Scientist: The target is an ASCH domain-containing protein from Microbacteriaceae: MTSILLSVRPAFAHALLAGTKTVEVRRRFPDVATPATIYVYSSTPDRAVLGTIELEGIDRPLASSVWDLYRHEIQIHRQPLEEYLENVNDAAILRVRSPIRWPKAVPLALLRSEIGLEPPQSFRYVDSAREELLRLCANGVTSTTLSALTAAG

The starting nanobody, numbered sequentially along its chain, is: QLQLVESGGGLVQAGGSMRLSCAASGTIANSRVGWHRQAPGKQRELVARIFDDRSFYDDSVKGRFTISRDNTKNTVYLQMNSLKVEDTAVYYCAALNTTRTSRRRSQVYWGQGTQVTVSS

The two are predicted to dock like this:
């Protein structure tokens, strides 16, 4: 299964994880194999991975059609959306489902020190080793505990 | 090429009911299908949309309109109850071709529309 880390502004990150926002709009986004796990990194001031959501597919409508097609899901007013998509021909619409807000976020400091996973400008792939570490940190497992586990096994 | 044909429009008294049908020439099971309307002198606006098992409604029609899909007939319906004069418009069906793996533009297919006229 493909896993990505997606950087999202806090208000939108919270809406995605609450399930009120079911699409994320990007000016440009490459083909990512679906389904995929999205680790939602909420940018400043949160600076943390807040949880996961499943990427179910990517639509590529004309930018001028995005409001008409997705207004009920995008959780952004028309004017800011049109400004964001200015000079874009085809938008990328990340359709998501199954949000999971973690009880405890994984802050940037742990992403760097325990996982070696620098948050991207937009998105990045997450390899299986870093994904395992990220999920362990989300469950409260630190490098000290990880060292104990790997020594035992 | 997906073709969409709307039917079921006509004249109805305010407070009445009407059901619109959008018949597709091929499968729409995994398509986002919406009903849009355009009143005289106004821009076309999204009224309701269905994708998979999820439906969304414009606030002006919530509680009065119901969108549904019959995948065995490749048809989407708009049940309109408690109709108001303000619902008078040409109603268009639109289907968005969803893609999982291509950078190609997602195609939107439109029908030719069906007139709904609500008289007081």
């Amino acid at each position: 299964m493909t896993s990505i880390l997606l950087s999202v502004r806090p208000a939108f990150a919270h809406a995605l994880l609450a399930g009120t926002k079911t699409v994320e709009v990007r000016r440009r986004f490459p083909d990512v194999a679906t389904p995929a796990t999205i680790y939602v990194y909420s940018s400043t001031p949160d600076r943390a991975v807040l949880g996961t959501i499943e990427l179910e597919g990517i639509d590529r409508p004309l930018a001028s059609s995005v409001w008409d097609l997705y207004r009920h899901e995008i959780q952004i007013h028309r004017q800011p959306l049109e400004e964001y998509l200015e000079n874009v021909n085809d938008a990328a619409i990340l359709r998501v489902r199954s949000p999971i807000r973690w009880p405890k976020a994984v802050p940037l400091a742990l992403l760097r020190s325990e996982i070696g996973l620098e948050p991207p400008q937009s998105f990045r792939y997450v390899d299986s080793a870093r994904e395992e570490l990220l999920r362990l940190c989300a469950n409260g497992v630190t490098s000290t505990t990880l060292s104990a586990l790997t020594a035992a096994g | 090429q997906l073709q969409l044909v709307e039917s079921g429009g006509g004249l109805v008294q305010a407070g009445g009911s009407m059901r619109l049908s959008c018949a597709a020439s091929g499968t729409i099971a995994n398509s986002r299908v919406g009903w849009h309307r355009q009143a005289p002198g106004k821009q076309r606006e999204l009224v309701a949309r269905i994708f998979d098992d999820r439906s969304f409604y414009d606030d002006s029609v919530k509680g009065r309109f119901t969108i549904s899909r019959d995948n065995t007939k490749n048809t989407v319906y708009l049940q309109m109850n408690s109709l108001k004069v303000e619902d008078t418009a040409v109603y268009y069906c639109a289907a968005l071709n969803t893609t999982r793996t291509s950078r190609r533009r997602s195609q939107v297919y439109w029908g030719q529309g069906t007139q709904v006229t609500v008289s007081s």

Colleague: All structures and binding effects here are computed rather than measured.

Scientist: The first candidate is L96K, in the binder's CDR3 loop, where leucine rests against target D59. What happens?

Colleague: Predicted affinity is far lower. The model cannot place this binder reliably, so its contacts are unknown. Lysine could pair with aspartate, but partly burying its charge may cost more than that repays.

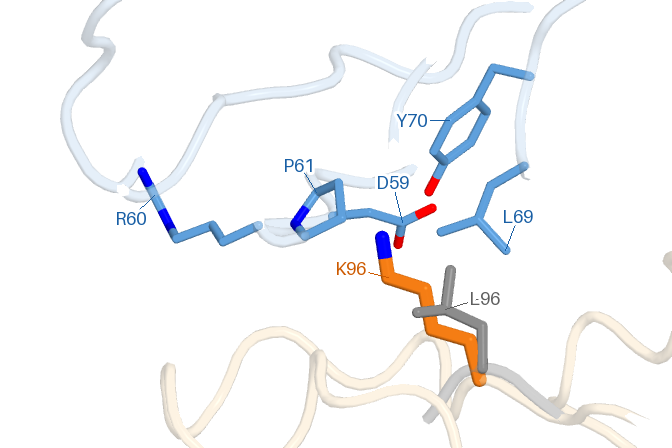
L96K overlaid on the earlier pose near target D59, L69 and Y70, with the old side chain gray, the new one orange and target residues blue. Each close-up shows one of several predicted models, with close polar atoms joined by dashes; the description keeps to bonds found in a majority of the models.

Scientist: Back on the starting design, what about S106D? This CDR3 serine lies against target R60 and hydrogen-bonds to its backbone through both backbone and side chain.

Colleague: The calculation strongly disfavors it and finds no dependable pose. Aspartate probably cannot replace the hydroxyl's bond, and target D59 may repel it.

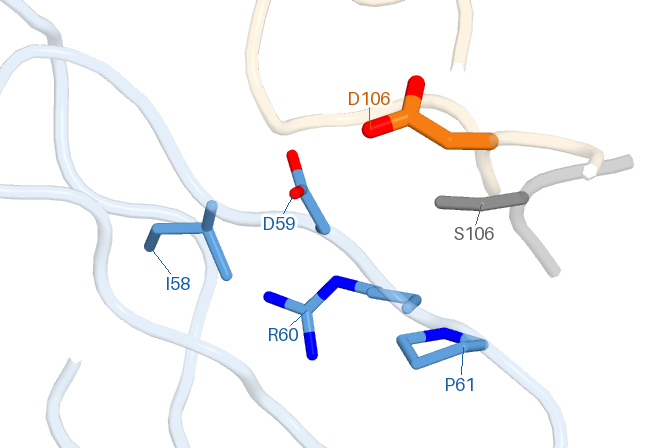
S106D with target I58, D59, R60 and P61.

Scientist: In CDR1, R32 contacts target Y70 and forms a salt bridge with target E73. How does R32Y fare?

Colleague: It is expected to be a weaker binder. Its placement is uncertain, but losing the charge that pairs with E73 is a likely cause.

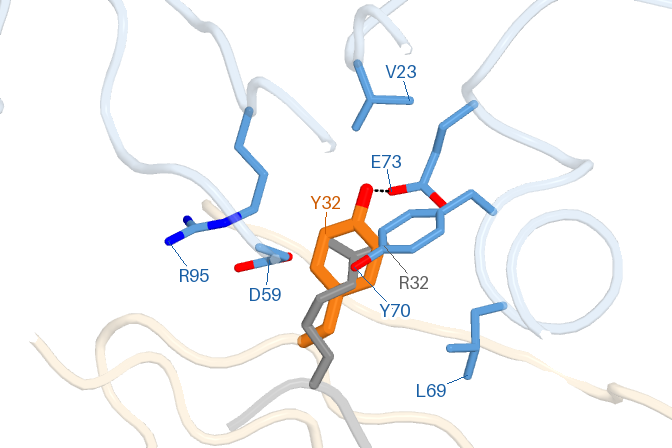
R32Y with target L69, Y70 and E73.

Scientist: And S102R, where the CDR3 backbone hydrogen-bonds to target R60?

Colleague: The modelled interface deteriorates, leaving no trustworthy pose. A backbone bond needs no particular side chain, so that contact alone doesn't explain the result.

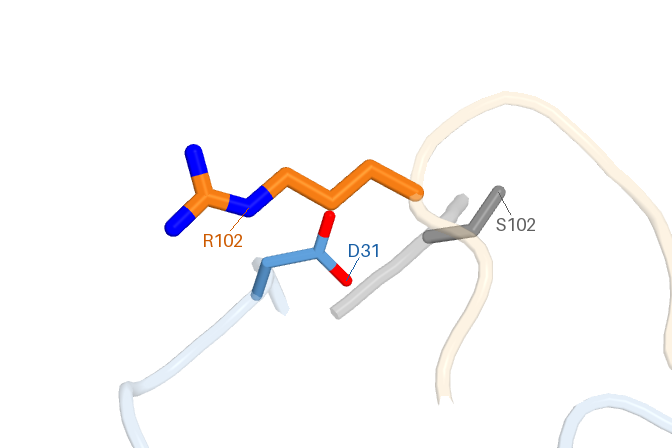
S102R beside target D31.

Scientist: T99 in CDR3 only grazes target I58. What does T99W do?

Colleague: Predicted affinity is about the same. Tryptophan also just brushes I58, so its bulk apparently adds little. The starting sequence remains the best design so far.

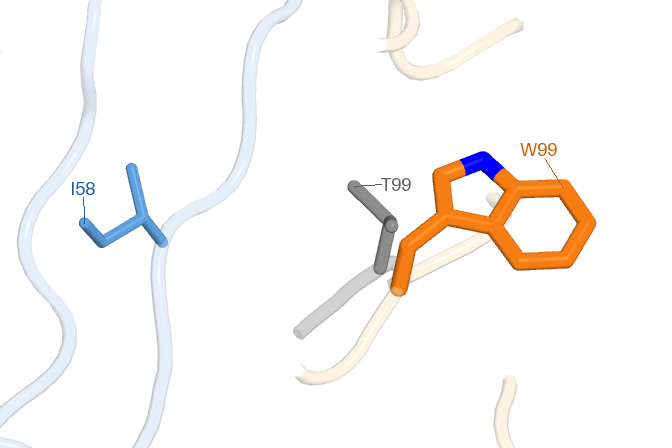
T99W beside target I58.

Scientist: What about D58Q in CDR2, where aspartate lightly touches target H72?

Colleague: That substitution is expected to reduce affinity. No clear binding arrangement emerges, though the lost negative charge may have complemented nearby target R71.

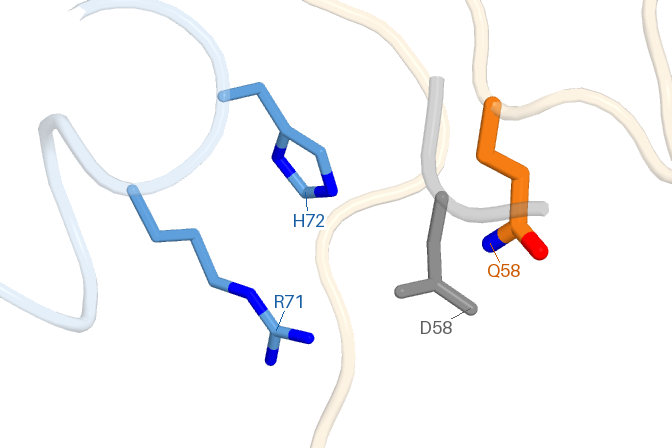
D58Q with target R71 and H72.

Scientist: R54, also in CDR2, makes marginal contact with target V96. How does R54S compare?

Colleague: It is expected to be a much weaker binder, with unresolved placement. The faint contact doesn't account for that, but arginine's attraction to acidic target residues might.

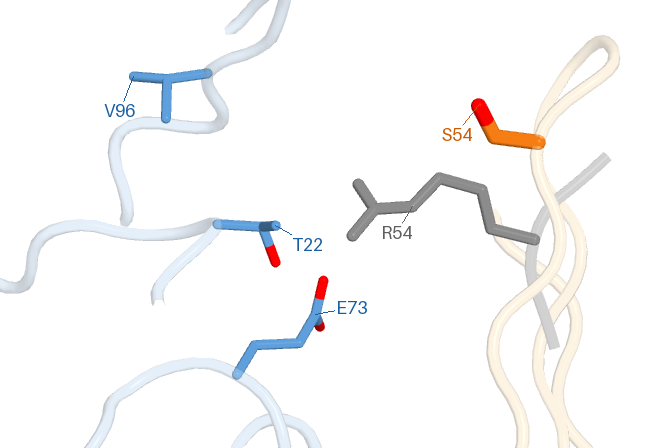
R54S with target T22, E73 and V96.

Scientist: And T98L? This CDR3 threonine skims target D59 and R95.

Colleague: Predicted affinity falls sharply, and the pose is unreliable. A larger, nonpolar side chain may fit poorly beside those charged residues.

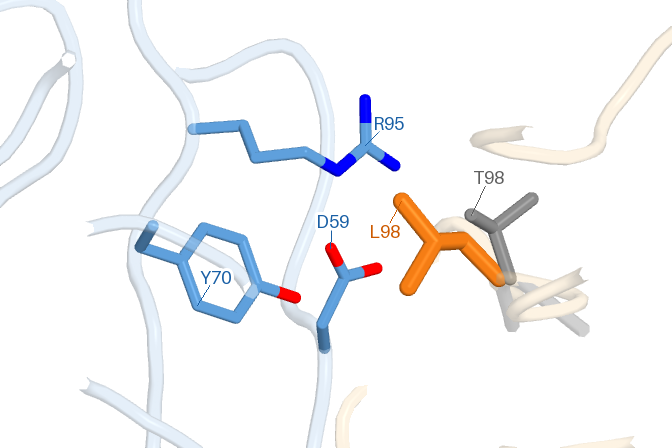
T98L overlaid on the earlier pose near target D59, Y70 and R95.

Scientist: Returning to binder D58 and its light contact with target H72, what does D58W give?

Colleague: The calculation disfavors it, without settling on a pose. Glutamine and tryptophan both remove the charge, which may be their shared problem in this design.

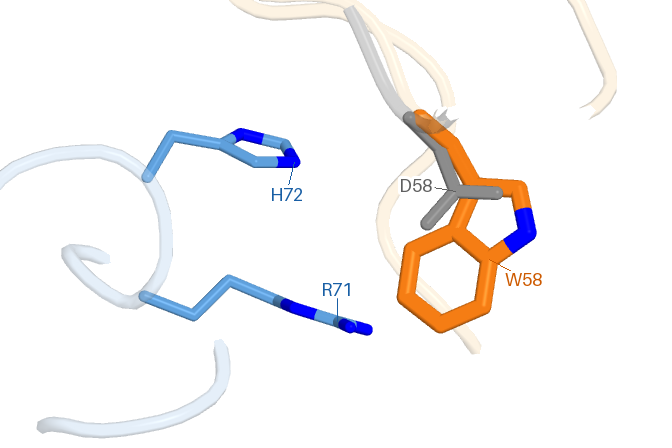
D58W overlaid on the earlier pose near target R71 and H72.

Scientist: How about R32N, replacing the arginine that meets target Y70 and E73?

Colleague: The modelled interface deteriorates badly, and no contacts can be trusted. Asparagine is polar, but probably too short to stand in for arginine, and it cannot form a salt bridge.

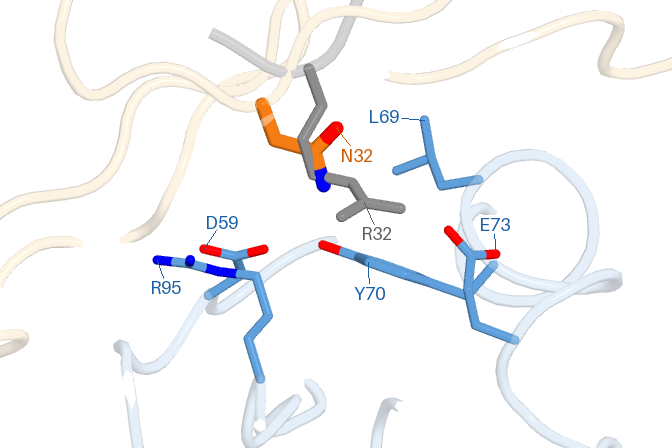
R32N with target L69, Y70 and E73.

Scientist: And R32V, at that same contact with target Y70 and E73?

Colleague: Predicted affinity is again far lower, with no reliable pose. All three replacements lose the charge, and tyrosine may suffer least because its size preserves some packing.

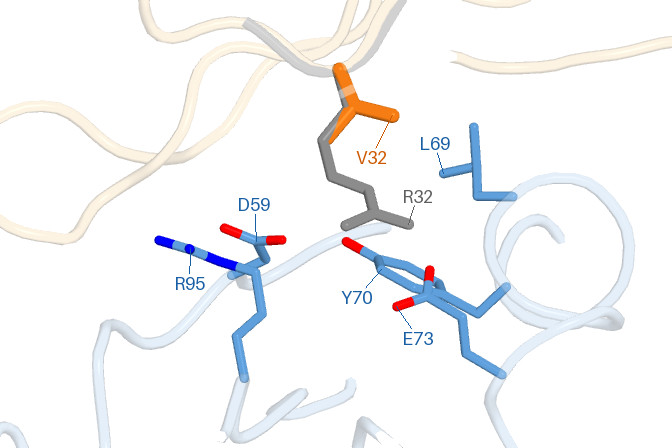
R32V overlaid on the earlier pose near target L69, Y70 and E73.

Scientist: R104 in CDR3 just reaches target R60. What follows from R104D?

Colleague: It is expected to reduce affinity greatly, and the binder's position is unclear. The R60 contact doesn't explain this, though repulsion from nearby target D59 could.

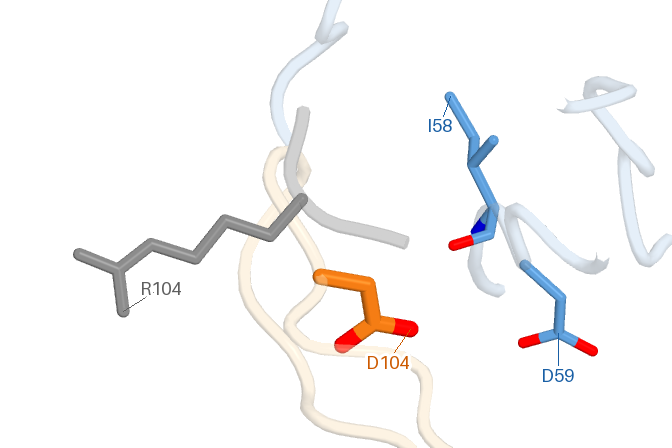
R104D overlaid on the earlier pose near target I58 and D59.

Scientist: Still on the starting design, what about T101S, where the CDR3 threonine brushes target D31?

Colleague: The calculation favors it, making this the best design so far. Serine hydrogen-bonds to target D31 and the backbone of target V32. The backbones of binder T99, R100 and S102 also gain bonds to target R95, T34 and D31, respectively. Removing a methyl group while keeping the hydroxyl plausibly lets the loop settle closer.

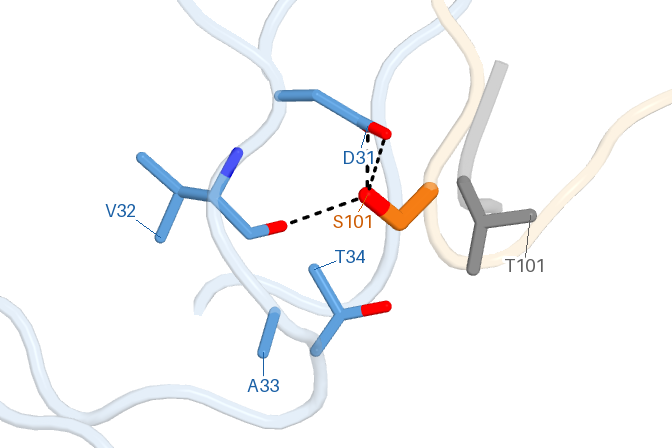
T101S with target D31, V32, A33 and T34.

Scientist: With T101S carried forward, what does S106T do to the serine that lies against target R60 and bonds to its backbone?

Colleague: Predicted affinity is higher, so this substitution is kept too. Threonine preserves the R60 interactions and adds packing against target D59, while binder L96 loses its contact with D59. Unlike aspartate, threonine retains the hydroxyl, and its methyl probably fills spare space.

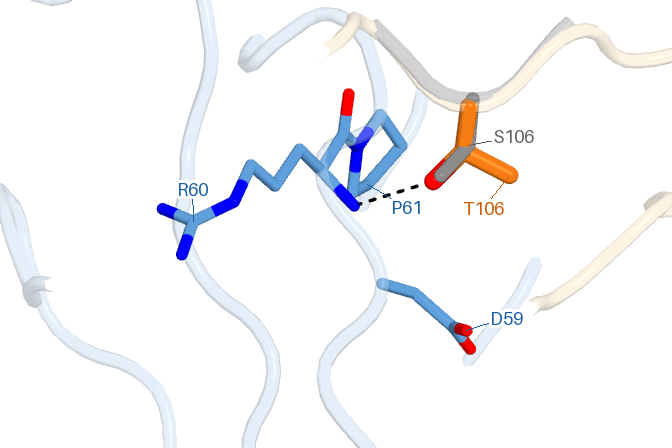
S106T with target D59, R60 and P61.

Scientist: On that design, F56 in CDR2 rests against target H72. How does F56N fare?

Colleague: It is expected to be a much stronger binder and becomes the best design so far. Asparagine only grazes target H72 and E73, but binder R32 gains a hydrogen bond to the backbone of target L69. Removing the bulky ring may let neighboring residues seat better.

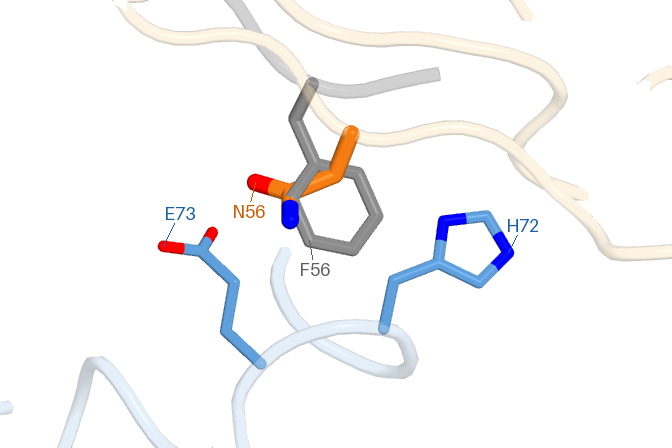
F56N with target H72 and E73.

Scientist: The backbone of binder S102 now bonds to target D31 and R60. What about S102G?

Colleague: Predicted affinity hardly changes, so serine stays. Glycine keeps only the R60 bond, and binder S101 loses its bonds to target D31 and V32. The contacts don't explain why this costs so little. Given the arginine result, small size may be what matters here.

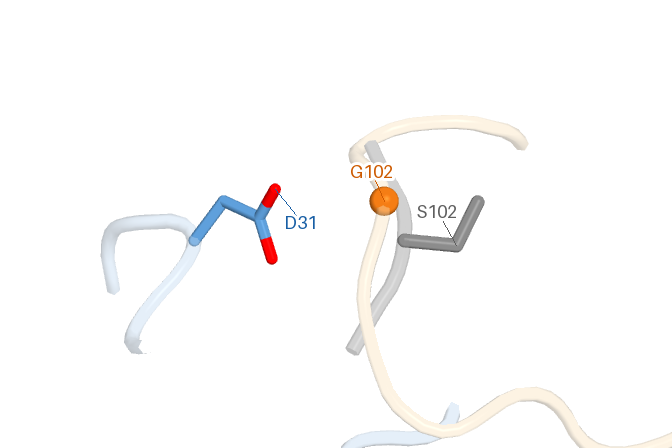
S102G beside target D31.

Scientist: Binder D58 now forms a salt bridge with target R71, and both touches and hydrogen-bonds to target H72. What does D58L do?

Colleague: The calculation has no clear preference, so aspartate stays. Leucine keeps only the H72 packing. Binder N56 gains packing against H72, and binder S101 loses its bond to target V32. Packing may offset the lost polar contacts. The earlier substitutions at 58 were in a different background, so any need for charge seems to depend on context.

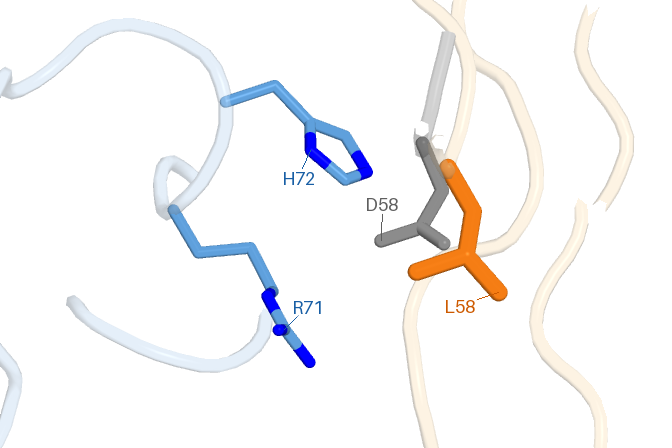
D58L with target R71 and H72.

Scientist: Which design is best overall?

Colleague: The one carrying F56N, T101S and S106T, with a confidently modelled interface and far higher predicted affinity than the start: QLQLVESGGGLVQAGGSMRLSCAASGTIANSRVGWHRQAPGKQRELVARIFDDRSNYDDSVKGRFTISRDNTKNTVYLQMNSLKVEDTAVYYCAALNTTRSSRRRTQVYWGQGTQVTVSS

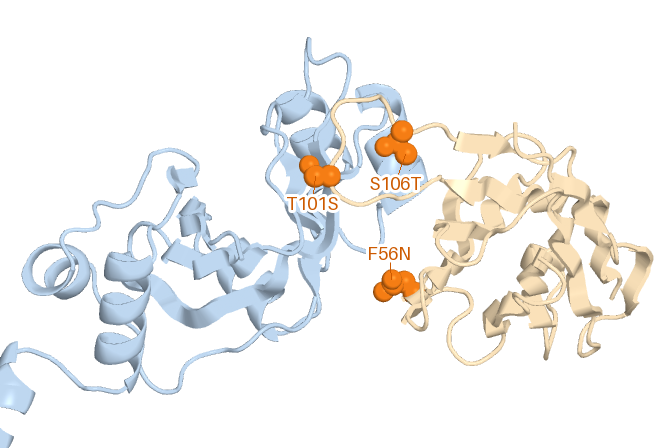
The final complex, with the target pale blue, the binder pale orange and the side chains changed by F56N, T101S and S106T as orange spheres.

Scientist: So what does this target want from a binder?

Colleague: The predictions favor complementary charges and a closely fitting CDR3. In the final model, binder R32 and R49 pair with target E73, R54 with target E56, and R105 with target D90. Binder D58 pairs with target R71, although leucine does about as well there. Framework R44 and E45 form salt bridges with target D68 and R71, respectively, while binder L96 and V108 pack against target L69. Several of these positions were never varied, so their importance is inferred from contacts alone.

Within CDR3, the predictions favor small hydroxyl-bearing residues that bond to the target's backbone: serine at 101 and threonine at 106. At binder position 56, they prefer asparagine to a phenylalanine ring. They argue against replacing the arginines at 32, 54 and 104, and against putting lysine at 96, leucine at 98, arginine at 102 or aspartate at 106.